# A minibinder against a bacterial TGS domain-containing protein

The binder covered a surface of this bacterial TGS domain-containing protein made of two helical stretches, their neighbouring loops, and a strand running into the C-terminal tail.

Target sequence: MSIRVKWFPTLVKRTHSKQPETTVEWREGLTPLAIFTGEGFSEVDAEAVMVVVNDQQASMATPLTDGDRVEFLVSIQGG

Starting binder, 83 residues: SLSLIEDFLIVMQEYKKVSPKFYDFAMNIYENVKKEVGGDDGDDKKILQKVYDKLKDAFNDAPKEMKNYAKQLLRFLAMLLNQ

Computed backbone of the complex, before any changes:
């Protein structure tokens, strides 16, 4: 029952774990925001971050499913 | 132990891929701020705070594409400055 997590290099340095790839135990209602704040980020910091779940952009509030892959990236969206 | 300038420069390389023009403009602001601060006592937060302020002022009335890049970079800078 695990979520695989990857962190963009500038984000890894700011996590408690300092690991570019981690696993998190899945539980009902787990969201990317909970993983993000669990590593020491504030909710305001989430405004600078894009989350990808199973290779598709998702919301920080998206409930996760067991076995999901989550990646946190710096948000850069151009026109 | 954290290098805020290093992280800023890493993210700037991503902007270079999507908009070389915005990259050039934002890097020019950074280089000018570096000269203004005097370099030697380069507190990363002081430098990046000035970059934040100048970028916000410069792009307040910019075309939408440039404004969107500036807003995203400002959010990233705010995260770095909130350390």
């Amino acid at each position: 029952m695990s979520i695989r997590v990857k962190w963009f290099p500038t984000l890894v340095k700011r996590t408690h774990s300092k690991q570019p790839e981690t696993t998190v135990e899945w539980r009902e209602g787990l969201t990317p925001l909970a993983i993000f704040t669990g590593e020491g980020f504030s909710e305001v910091d989430a405004e600078a971050v894009m989350v990808v779940v199973n290779d598709q952009q998702a919301s920080m509030a998206t409930p996760l499913t067991d076995g999901d892959r989550v990646e946190f990236l710096v948000s850069i969206q151009g026109g | 132990s954290l290098s805020l300038i290093e992280d800023f420069l890493i993210v700037m390389q991503e902007y270079k891929k999507v908009s070389p023009k915005f990259y050039d403009f934002a890097m020019n602001i950074y280089e000018n701020v570096k000269k203004e601060v005097g370099g030697d006592d380069g507190d990363d937060k002081k430098i990046l705070q000035k970059v934040y302020d100048k970028l916000k002022d410069a792009f307040n009335d910019a075309p939408k594409e440039m404004k969107n890049y500036a807003k995203q970079l400002l959010r990233f800078l705010a995260m770095l400055l909130n350390q």

Binder helix 1 lay against target F8, T10, K13 and R14 and reached V74 and I76. Helix 4 ran from the target's tail to the region around its L11, F41 and D45. None of these binders was made or tested, so all structures and binding effects are predictions. Each mutant was built on and compared with the template, meaning the best design so far.

## The target's helices, strand and tail

The first edit, M79W, replaced a helix 4 methionine that rested against target L11, F41 and D45. The mutant ranked worse. It could not be placed reliably, perhaps because tryptophan was too bulky for this site.

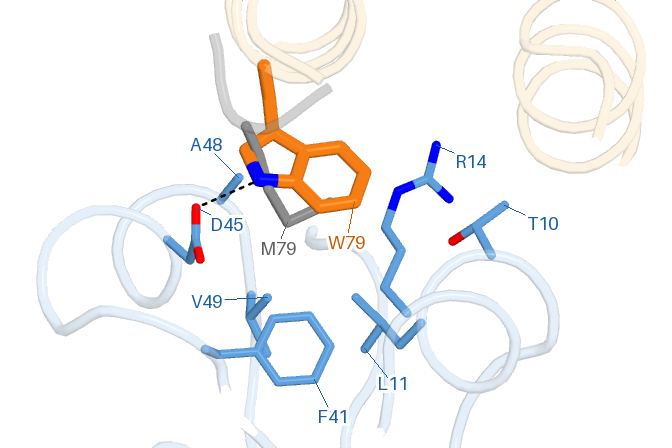
M79W near target L11, F41 and D45, with the old side chain gray, the new one orange and target residues blue. Each close-up shows one of several predicted models, with close polar atoms joined by dashes; the discussion ignores those that don't recur across predictions.

D7Q changed a helix 1 aspartate that touched target T10 and formed salt bridges with K13 and R14. The predicted effect was negative, and the binding mode became uncertain. A neutral amide probably could not replace a carboxylate between two basic side chains.

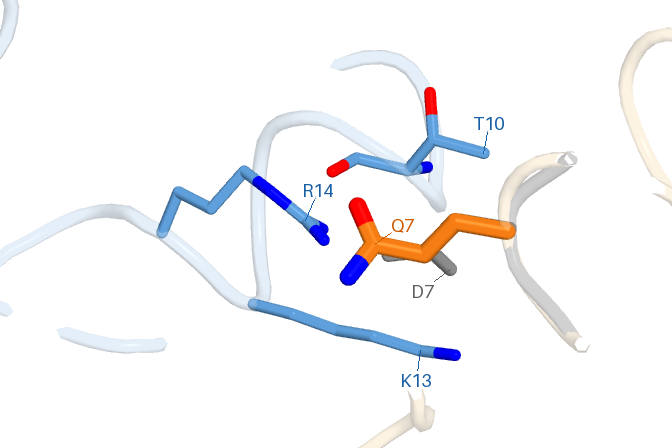
D7Q laid onto the template's pose, beside target T10, K13 and R14.

V11A, E14M and E65M came together. In helix 1, V11 had contacted target V74, and E14 target F8 and I76; in helix 4, E65 had met target G79. The combination was inferior by the score. No dependable complex emerged, and the loss could not be assigned to one edit.

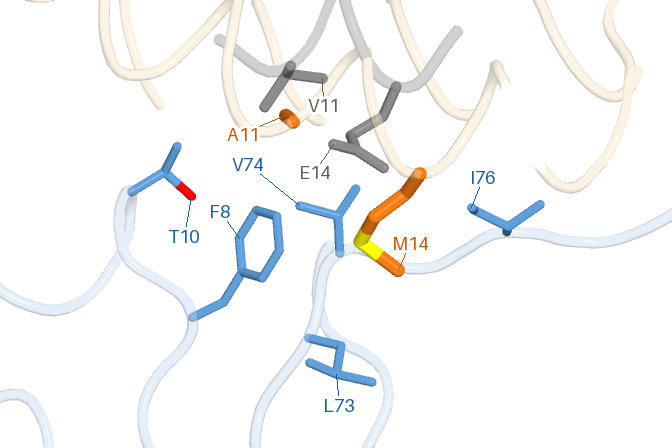
E14M and V11A with target F8, V74 and I76.

Y15D removed a helix 1 ring that leaned on target I76. This was predicted to impair binding. The binder's placement was unsettled, plausibly because a short, charged side chain covers isoleucine poorly.

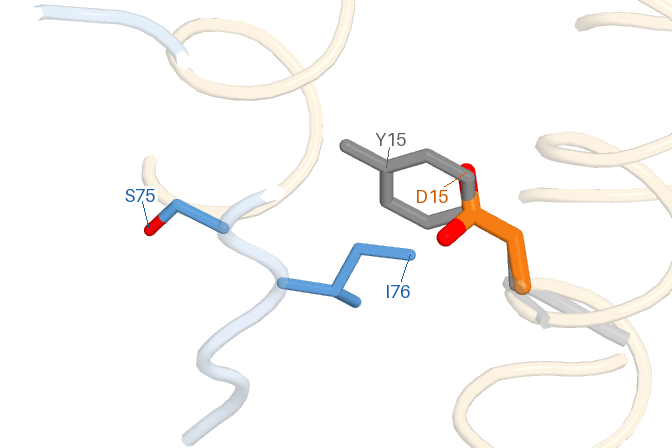
Y15D laid onto the template's pose, beside target S75 and I76.

## The rim and the nonpolar patches

E65D shortened the helix 4 glutamate lying against target G79. The ranking hardly moved, and the template stayed. Aspartate only grazed G79, suggesting that this contact contributed little.

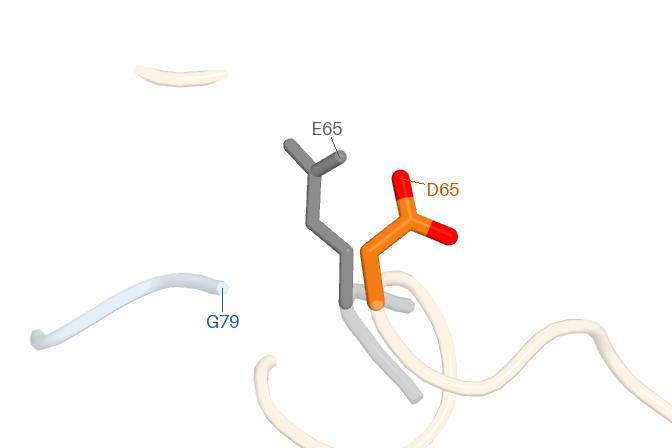
E65D beside target G79.

L4E put an acid in place of a helix 1 leucine that just brushed target R14. The predicted effect was neutral, so the edit was left behind. Glutamate engaged R14 no more closely, which may explain the result, and binder E14 lost its contact with target F8.

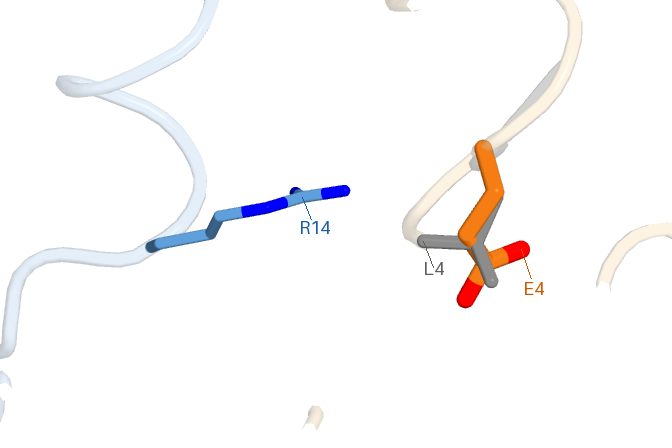
L4E beside target R14.

E14R reversed the charge of the helix 1 residue lying across target F8 and I76. This mutant ranked worse and had no trustworthy placement. Arginine's length or charge may have been unsuitable, but the contacts did not reveal the cause.

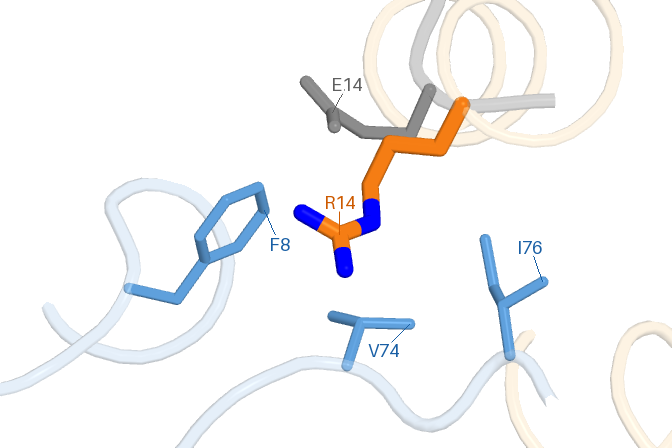
E14R with target F8, V74 and I76.

In helix 4, R75Q replaced an arginine resting on target E47 and A48. The mutant was level by the score and was not kept. Glutamine held both contacts, so a positive charge seemed unnecessary there.

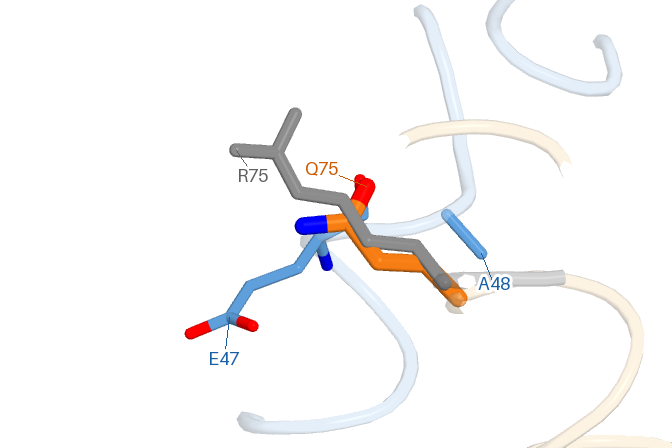
R75Q with target E47 and A48.

V11Q altered the helix 1 valine facing target V74. Its predicted effect was negative. The complex was poorly defined, possibly because a longer, polar side chain disrupted the fit between the two valines.

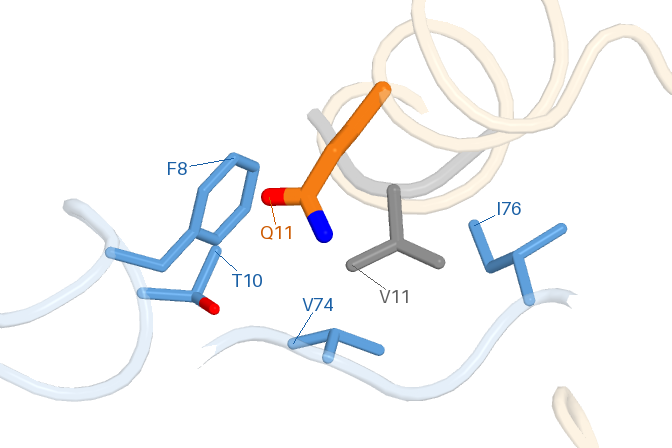
V11Q laid onto the template's pose, near target F8, V74 and I76.

M79Y returned to the helix 4 methionine beside target L11, F41 and D45. Predicted binding was essentially unchanged, and methionine stayed. Tyrosine retained those neighbours and added target R14 and A48, but the cost of burying its hydroxyl may have offset the extra contact.

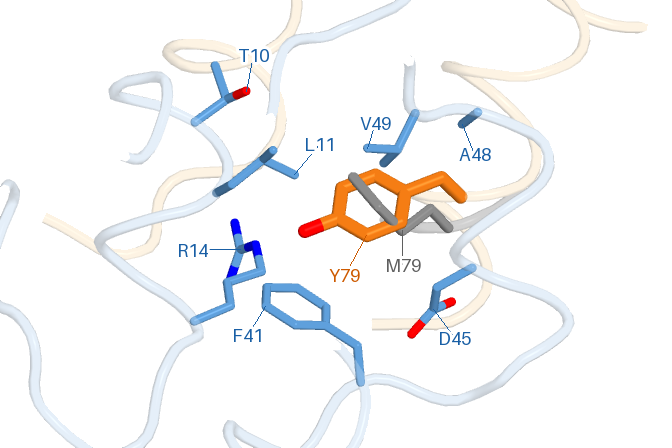
M79Y among target L11, R14, F41, D45 and A48.

Y15R exchanged the helix 1 tyrosine on target I76 for arginine. The result was inferior by the score, with no reliable binding mode. Since both charges had now fared poorly, I76 probably favored the ring's nonpolar face.

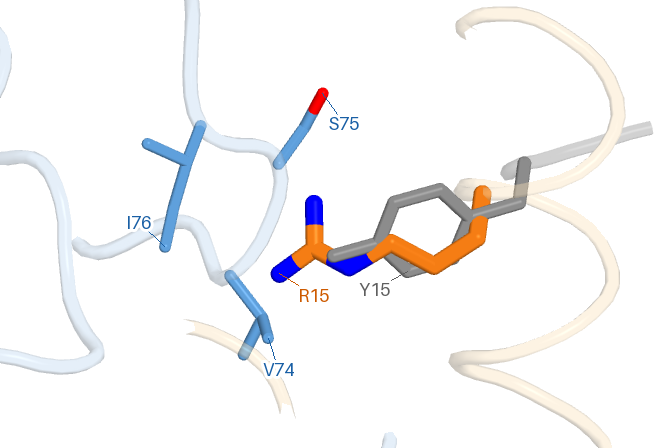
Y15R near target V74, S75 and I76.

## Along helix 4 and across to helix 1

N82R changed an asparagine near the end of helix 4 that had no lasting contact with the target. The mutant ranked better and became the template. Arginine lay against target V44 and formed a salt bridge with D45, while binder N68 picked up target G78. Its reach and complementary charge likely extended the interface.

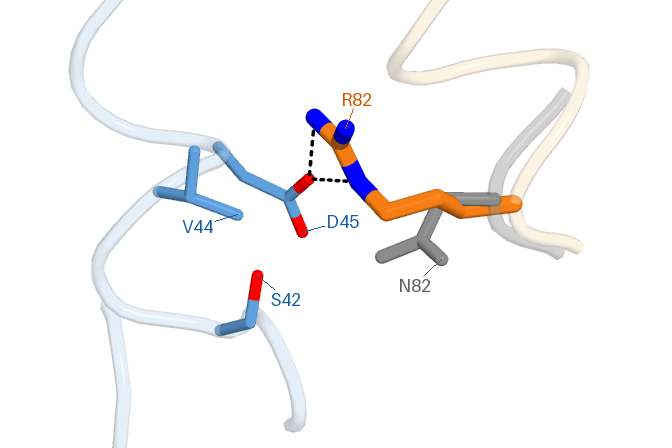
N82R with target S42, V44 and D45.

E6R, V11L and Q83K were combined next. In helix 1, E6 had paired with target K13 and V11 had touched target V74; the terminal Q83 had rested on target R14. The predicted effect was strongly negative, and the binder could not be confidently positioned. Repulsion from the basic target residues and crowding by leucine were both plausible, but neither was isolated.

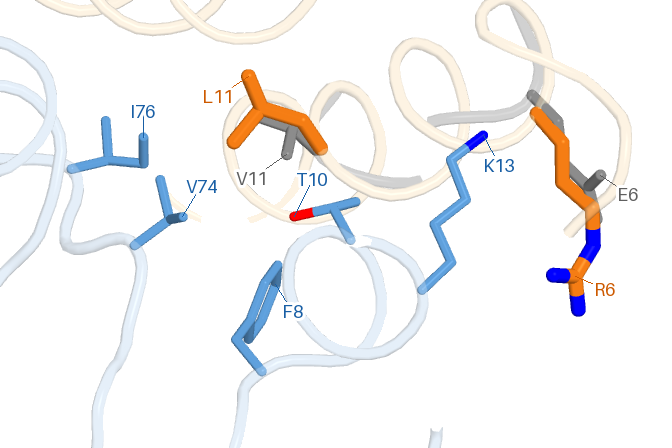
V11L and E6R with target T10, K13 and V74.

M79F offered phenylalanine to target L11, F41 and D45, the helix 4 methionine's neighbours. It was predicted to improve binding and joined N82R in the template. The ring kept those contacts and reached target R14. Binder Q83 gained a hydrogen bond to that arginine, while binder N68 lost target G78. Phenylalanine probably filled the site without tryptophan's bulk or tyrosine's hydroxyl, although those two were tried before N82R.

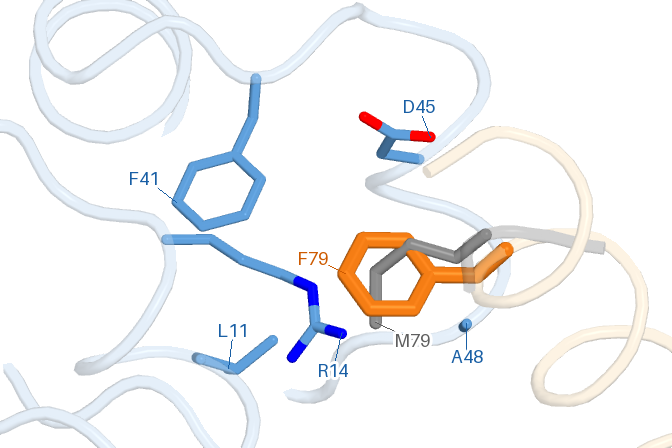
M79F among target L11, R14, F41 and D45.

E65Q, F76W and R82L all fell in helix 4. E65 had sat by target G79, F76 against target T10 and V74, and R82 against target V44 with its salt bridge to D45. This mutant ranked far worse and gave no convincing complex. Leucine could not keep the salt bridge and tryptophan may have crowded the interface, but the individual costs remained unknown.

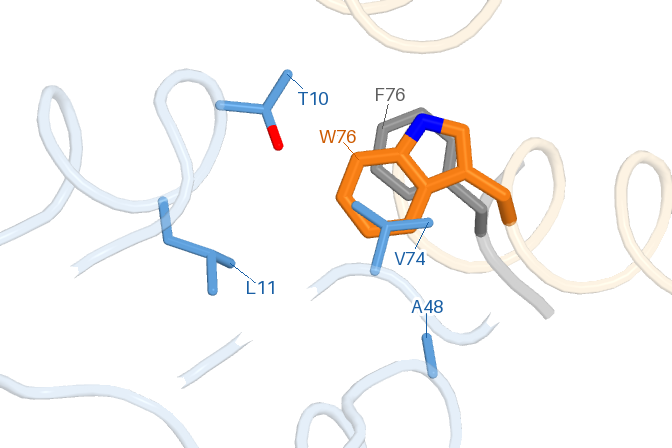
F76W with target T10, L11, A48 and V74.

Another mutant carried D43N, Q72N and R75Y. Binder D43, in a loop, had no persistent target partner. In helix 4, Q72 had touched target I76 and Q77, hydrogen bonding to the latter's backbone, and R75 had lain on target E47 and A48. The mutant was far superior by the score, and all three edits entered the template.

Binder N43 still had no steady partner, N72 kept the backbone bond while shifting its packing to target S75, and Y75 covered target E47 and A48. Binder V18 and N68 gained contacts with target I76 and G78, respectively. The shorter amide may have let the tail settle closer, and the ring may have packed better, but no edit could be credited alone.

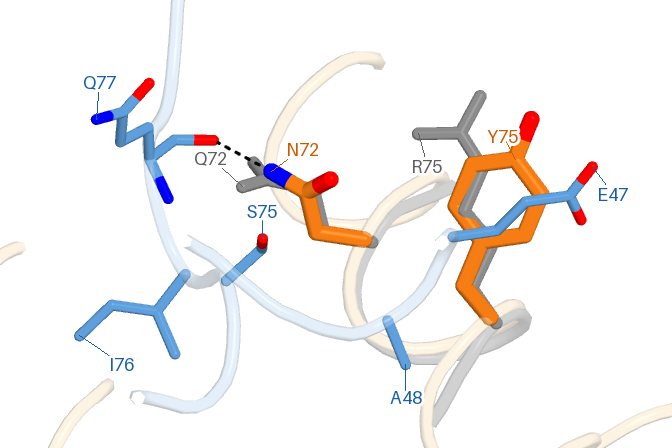
Q72N and R75Y with target E47, A48, S75, I76 and Q77.

K54R, E65S and Q83H were made together. K54 in helix 3 had no stable target contact, E65 skimmed target G79, and Q83 touched and hydrogen bonded to target R14. The ranking was about the same, leaving the template in place. The contacts of binder R54 and S65 were unchanged. H83 met target R14, F41 and D45 and moved the hydrogen bond to D45, possibly an even trade.

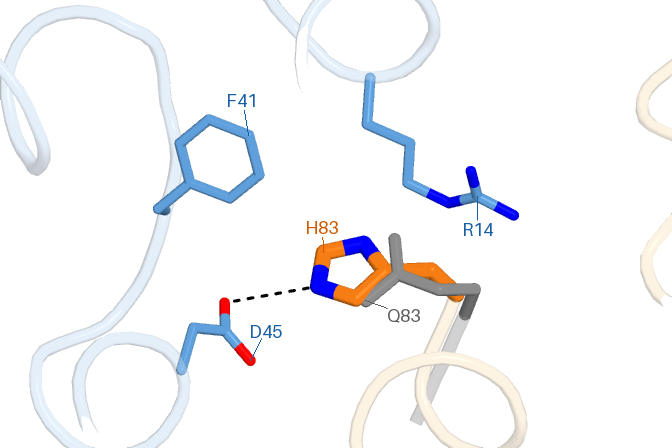
Q83H with target R14, F41 and D45.

## The whole interface

The best design carried D43N, Q72N, R75Y, M79F and N82R. It ranked far better than the start, and its interface was predicted with confidence.

Final sequence: SLSLIEDFLIVMQEYKKVSPKFYDFAMNIYENVKKEVGGDDGNDKKILQKVYDKLKDAFNDAPKEMKNYAKNLLYFLAFLLRQ

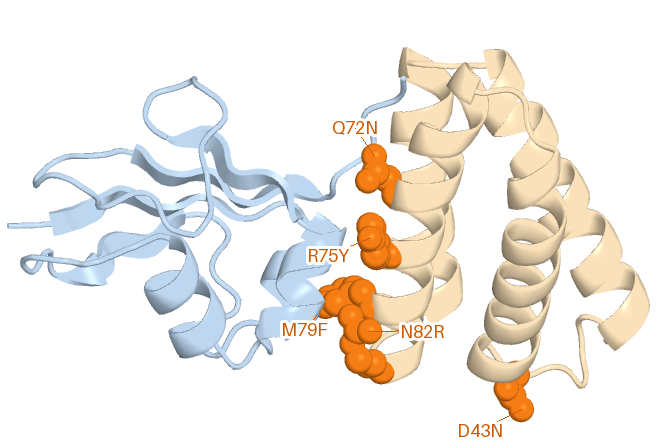
The final complex, with the target pale blue, the binder pale orange and side chains that differ from the start as orange spheres.

On binder helix 1, the predictions favor an acid at position 7 for target K13 and R14, a compact nonpolar residue at 11 for target V74, glutamate at 14 beside target F8, and an aromatic ring at 15 over target I76.

On helix 4, they favor phenylalanine at 79 against target L11 and F41, and arginine at 82 for target D45. Asparagine at 72, bonding to the tail's backbone, and tyrosine at 75, over target E47 and A48, are favored as part of a set with D43N. Binder Y69 along the tail and F76 against target T10 and V74 complete the modelled interface, though neither was probed alone.

The predictions argue against tryptophan at binder position 79, glutamine at 7 or 11, arginine at 14 and either charge at 15. Less certainly, they discourage positive charges facing target K13 and R14.